How can a small protein grip a helical surface where oily side chains sit among charged ones? Covering nonpolar atoms releases water, which is favorable, but covering a charge carries a cost unless a partner makes up for the water displaced. The target here, a GST C-terminal domain-containing protein from Oscillatoriales, poses this problem to a 68-residue minibinder that faces it with a β-sheet.

Target sequence: MISFYQRLQKIKEKPGLYIGYPSVSDLFIFLCGYRRACQDMGLTLSDEELQFHEFQPWLQKRFRLSTSASWAKIILLYSSDENHAFQMFFELLEEFLKSRSQIDKIGEKLEEKQIVQTSFS

Starting binder: SGLSMTIIIIPEEDNTYIVINARIGNIYYVFLYEFDKNGKLVDFKKLKTEDEDEAFDYVIKLLAKILD

Every structure and every effect on binding described here is computed, and none is measured. Each variant is built on, and compared with, the best design so far, called the template. Substitutions are always in the binder.

## Variant 1: position 18

Problem. What follows from changing I to T at position 18, in the second strand?

Solution. The substitution is predicted to be harmful. Binder I18 rests against target I29, whereas threonine only grazes I29 and G33. Binder I20 picks up a contact with G33, but that apparently cannot repay the use of a smaller, more polar side chain beside a hydrocarbon. The starting design remains the template.

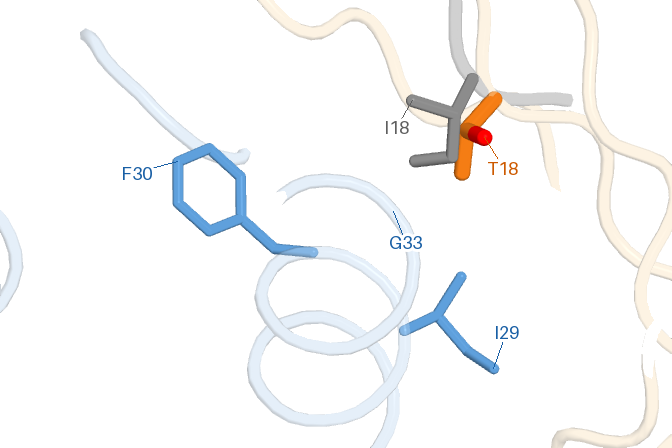
I to T at position 18 near target I29, F30 and G33, with the old side chain gray, the new one orange and target residues blue. Throughout, dashed lines are the polar contacts of just the one model drawn; the text follows the consensus of the predictions, so the two can differ.

## Variant 2: position 20

Problem. Further along that strand, what is the effect of I to V at position 20?

Solution. The modelled interaction gets stronger. Valine keeps the contact that isoleucine makes with target A37, and binder I18 now reaches target G33. Alanine and glycine leave this part of the helix nearly flat, so trimming one carbon may let the sheet settle closer. V20 enters the template.

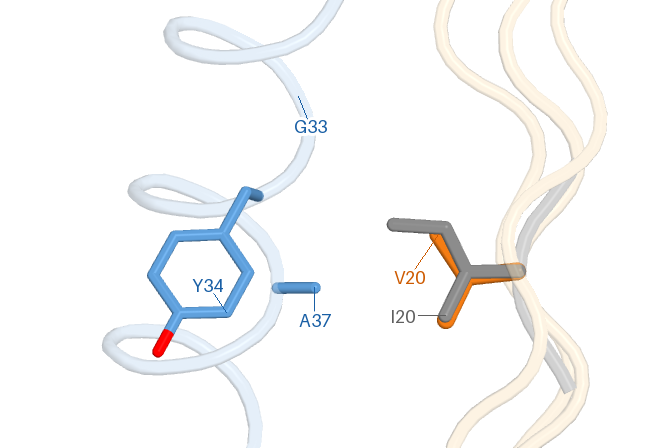
I to V at position 20, beside target G33, Y34 and A37.

## Variant 3: position 9

Problem. How does the design respond to I to Y at position 9, in the first strand?

Solution. This variant is expected to be a much weaker binder. Binder I9 lies against target I19, D26 and F30, but the tyrosine finds no lasting contact, and binder I18 loses G33. In this template, the larger ring seems to unsettle the pose. I9 stays.

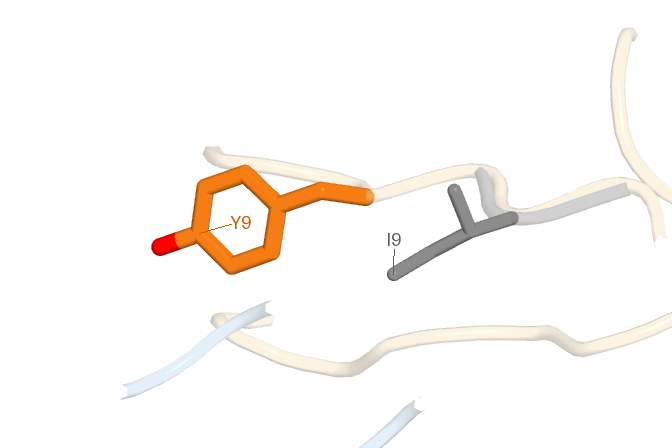
I to Y at position 9, with the old binder laid onto the new pose and no target residue drawn.

## Variant 4: positions 9 and 33

Problem. What if I to Y at position 9 comes with Y to I at position 33, in the third strand?

Solution. The pair is predicted to be very damaging. Here binder Y9 does settle against target I19, D26 and F30, and it hydrogen-bonds to D26. However, binder Y33's hydrogen bonds to target D40 and to the backbone of R36 and A37 disappear, since isoleucine can only lean on G33 and R36. Binder N38 also loses its hydrogen bond to target K73, and binder I18 leaves G33. The polar losses may outweigh the gain, though the pairing prevents firm blame. Neither substitution is kept.

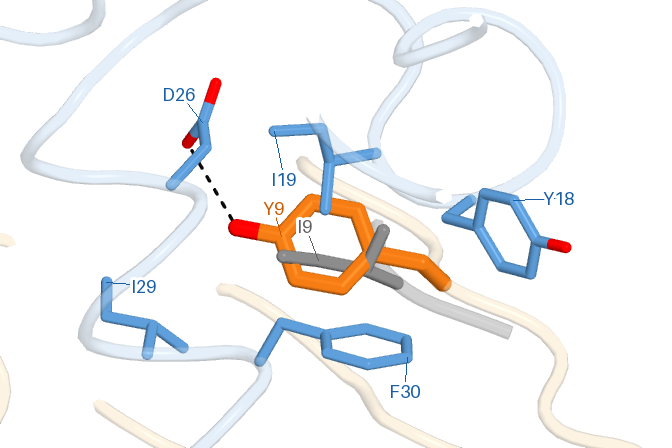
I to Y at position 9 in the paired variant, among target Y18, I19, D26, I29 and F30.

## Variant 5: position 35

Problem. What does F to L at position 35, in the third strand, do?

Solution. The modelled interaction gets far weaker. Binder F35 covers target I29, C32 and G33, and with leucine no reliable bound arrangement emerges. Because glycine has no side chain, it leaves an open patch of helix that a flat ring plausibly covers better than a branched chain. The template keeps F35.

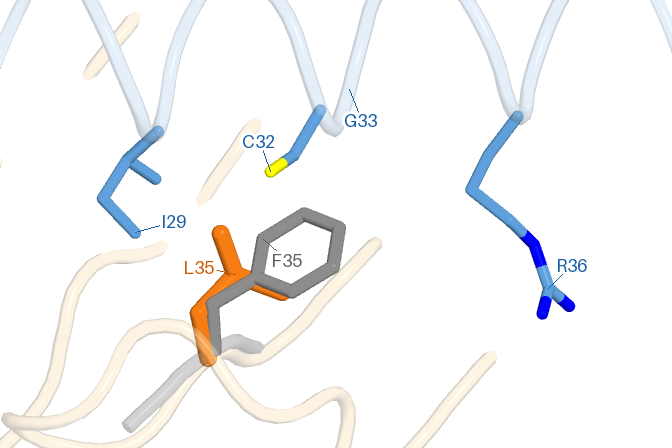
F to L at position 35, with the variant laid onto the earlier pose near target I29, C32, G33 and R36.

## Variant 6: position 7

Problem. Back in the first strand, how does I to Y at position 7 fare?

Solution. It is predicted to be very harmful. Tyrosine preserves isoleucine's contacts with target F30 and Y34, adds G33 and hydrogen-bonds to the backbone of Y34. Yet binder I9 loses target D26, and binder I18 loses G33. The ring may prop the sheet away from the helix, so that a local gain costs the neighbors their fit. I7 is retained.

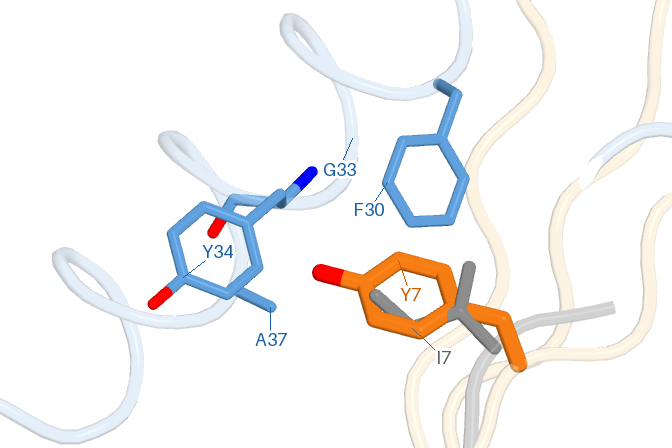
I to Y at position 7, next to target F30, G33, Y34 and A37.

## Variant 7: position 44

Problem. What comes of F to Y at position 44, in the fourth strand?

Solution. The change is predicted to be advantageous. Binder F44 touches target D40, while the tyrosine has no steady partner on the target. Instead, binder K46 meets D40 and forms a salt bridge. The benefit is probably indirect, as a carboxylate trades a nonpolar neighbor for a positive charge. Y44 joins V20 in the template.

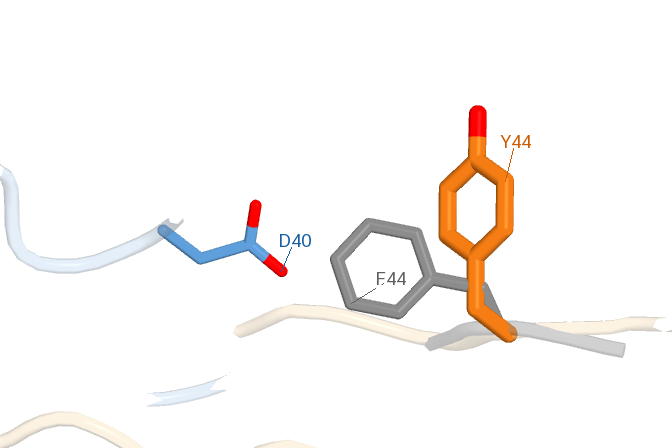
F to Y at position 44, shown with target D40.

## Variant 8: positions 31 and 38

Problem. What results from F to L at position 31, in the third strand, together with N to W at loop position 38?

Solution. A much weaker binder is expected. In the template, binder F31 spans target A37, D40 and M41, and binder N38 hydrogen-bonds to target K73. The variant has no dependable pose from which to read new contacts. Losing the broad ring or replacing a small amide with a bulky indole could each be responsible. Both substitutions are dropped.

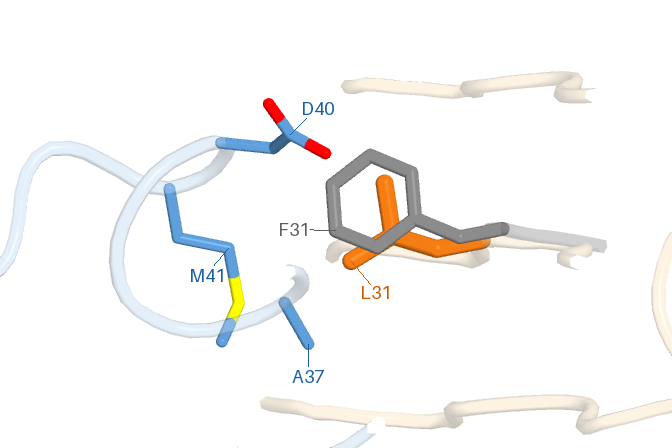
F to L at position 31, near target A37, D40 and M41.

## Variant 9: position 29

Problem. How does Y to I at position 29, in the third strand, affect the design?

Solution. The modelled interaction gets weaker. Both side chains touch target M41, and binder P11 gains a contact with target D26. But binder L3 loses M41, and binder Y33 loses its hydrogen bonds to the backbone of target R36 and A37. The ring at 29 may help set the angle at which the sheet meets the helix. Y29 stays.

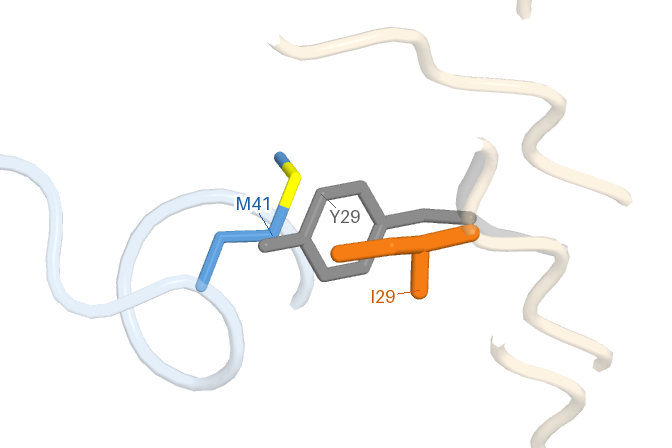
Y to I at position 29, beside target M41.

## Variant 10: positions 11 and 41

Problem. What happens with P to H at position 11, in the first strand, plus L to A at loop position 41?

Solution. Together they are predicted to be highly damaging. Histidine hydrogen-bonds to target D26, which proline only brushes, while alanine gives up leucine's faint contact with target R36. Binder L3, M5 and I9 gain target L43, A37 and I29, respectively, but I9 loses I19 and D26, and binder Y33 loses its bond to the R36 backbone. This suggests a shifted sheet, for which either substitution could be responsible. The template is unchanged.

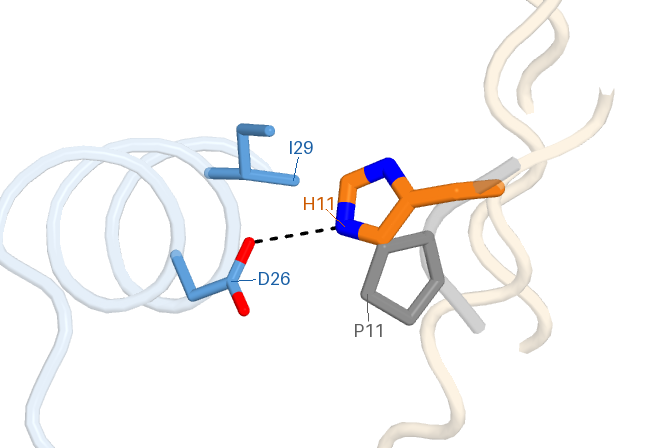
P to H at position 11, near target D26 and I29.

## Variant 11: position 22

Problem. What is the consequence of A to V at position 22, in the second strand?

Solution. This one is predicted to be harmful. Valine touches target M41, as alanine does, but binder L3 and I24 both lose that methionine, and binder Y33 loses its bond to the target R36 backbone. The added methyl groups probably crowd a space that several side chains share. A22 is kept.

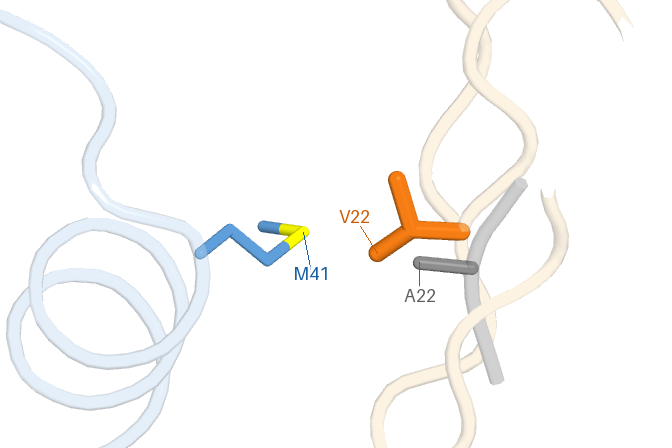
A to V at position 22, next to target M41.

## Variant 12: positions 5 and 29

Problem. How do M to I at position 5, in the first strand, and Y to Q at position 29 work together?

Solution. The modelled interaction becomes much weaker. Binder M5 reaches target Y34, whereas the shorter isoleucine meets M41 instead. Glutamine merely skims target D40 and M41, giving up tyrosine's firmer hold on the methionine. Binder L3 also loses M41, binder F31 loses target A37, and binder Y33 loses its bond to the R36 backbone. Poorer nonpolar packing is a likely cause, but each substitution's share is unknown. Neither is carried forward.

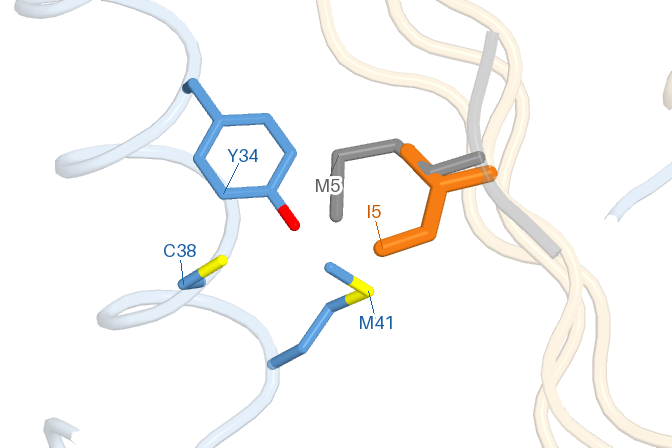
M to I at position 5, among target Y34, C38 and M41.

## Variant 13: position 33

Problem. What does Y to H at position 33 bring about?

Solution. The substitution is predicted to be severely damaging. Histidine still lies against target R36 and A37 and hydrogen-bonds to D40, but it lacks tyrosine's bonds to the backbone, perhaps because it is shorter. Binder Y44 moves in to hydrogen-bond with D40, while the salt bridge from binder K46 breaks and binder I9 loses target D26. A polar ring alone seems insufficient here. Y33 remains.

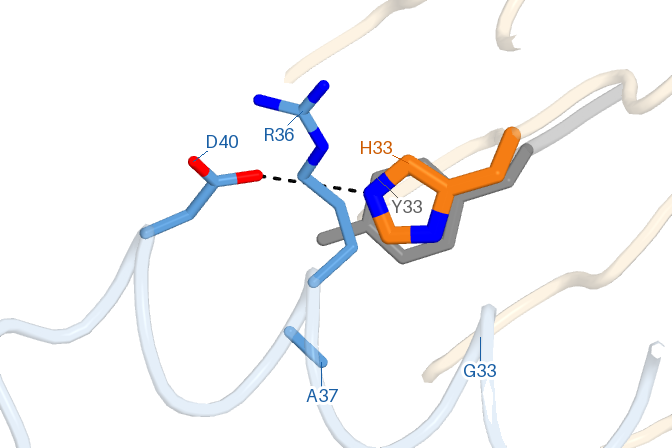
Y to H at position 33, with target G33, R36, A37 and D40.

## Variant 14: positions 3 and 9

Problem. What follows when L to V at position 3 accompanies I to Y at position 9, both in the first strand?

Solution. This variant is expected to be a stronger binder. Valine gives up leucine's contacts with target M1 and M41, and binder I18 loses target G33. Binder Y9, however, keeps isoleucine's partners, target I19, D26 and F30, adds I29, and hydrogen-bonds to both the side chain and the backbone of D26. A ring tipped with a hydroxyl suits this mixed patch.

The same tyrosine fares badly in variants 3 and 4, so context matters. Shortening residue 3 may free the strand to seat it, but this template also carries Y44, and no variant separates these influences. V3 and Y9 both enter the template.

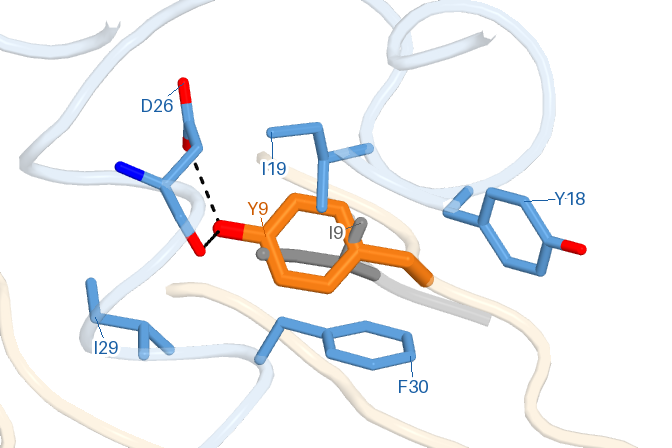
I to Y at position 9 in the variant carrying V3, among target Y18, I19, D26, I29 and F30.

## Variant 15: position 3

Problem. What is the effect of V to I at position 3?

Solution. It is predicted to be tolerated, with no clear gain or loss. Valine has no steady target contact, and isoleucine reaches target M1. That contact, at the very end of the target chain, seems to add little. The template keeps V3.

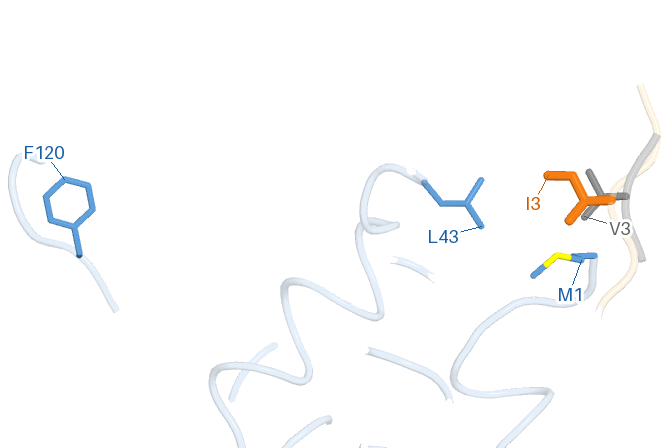
V to I at position 3, near target M1, L43 and F120.

## Variant 16: position 22

Problem. How does A to L at position 22 turn out?

Solution. The modelled interaction gets far weaker. Binder A22 sits against target M41, but the leucine variant yields no trustworthy pose. Taken with the milder setback from valine, this suggests that the space beside M41 has little room to spare. A22 stays.

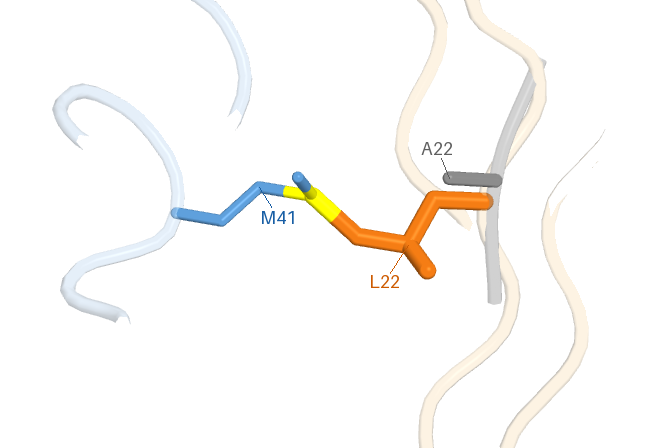
A to L at position 22, beside target M41.

## Variant 17: positions 9 and 31

Problem. What results from Y to E at position 9 combined with F to Y at position 31?

Solution. The combination is predicted to be very harmful. Glutamate forfeits binder Y9's packing and hydrogen bonds and puts a negative charge near target D26. Binder Y31 retains phenylalanine's contacts with target A37, D40 and M41 and adds a bond to the D40 backbone. Elsewhere, binder I7 trades target F30 and Y34 for I19, binder M5 gains F30 and G33, and binder A22 loses M41. Repulsion plausibly displaces the first strand, although Y31 is never tested alone. Both substitutions are discarded.

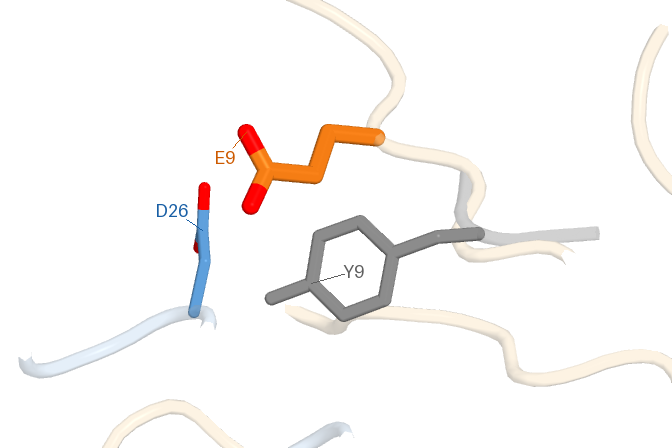
Y to E at position 9 near target D26, with the old binder laid onto the new pose.

## What the target wants

The best design overall is variant 14, which carries V3, Y9, V20 and Y44. It is expected to be a much stronger binder than the starting design, and its interface is modelled with confidence.

Final binder: SGVSMTIIYIPEEDNTYIVVNARIGNIYYVFLYEFDKNGKLVDYKKLKTEDEDEAFDYVIKLLAKILD

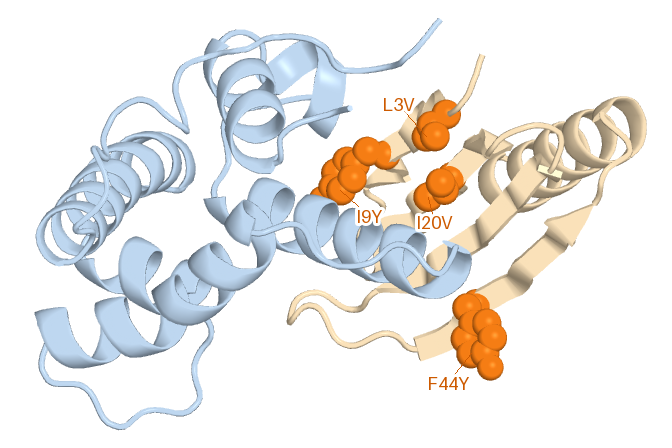
The whole final complex, with the target pale blue, the binder pale orange and the side chains that differ from the start as orange spheres.

The predictions favor a nonpolar sheet face with side chains sized to the helix. Binder I7 suits target F30 and Y34, and binder I18 suits target I29. Compact V20 and A22 fit against target A37 and M41. Aromatic rings are preferred at binder position 35, over target I29, C32 and G33, and at position 29, against M41. Binder M5 and F31 also contribute contacts, though they are changed only in pairs.

The target's acids are best met by polar partners. Binder Y33 bonds to D40 and the nearby backbone, and binder K46 forms a salt bridge with D40 in the design carrying Y44. Binder Y9 serves target D26 and its oily neighbors, but is favored only in the background containing V3 and Y44. At position 3, valine and isoleucine do about equally well.

The predictions argue against extra bulk at binder positions 7 and 22, a small polar residue at 18, shorter replacements for Y33 or F35, and probably a negative charge facing target D26. They also caution against adding a hydrogen bond at the expense of the surrounding fit.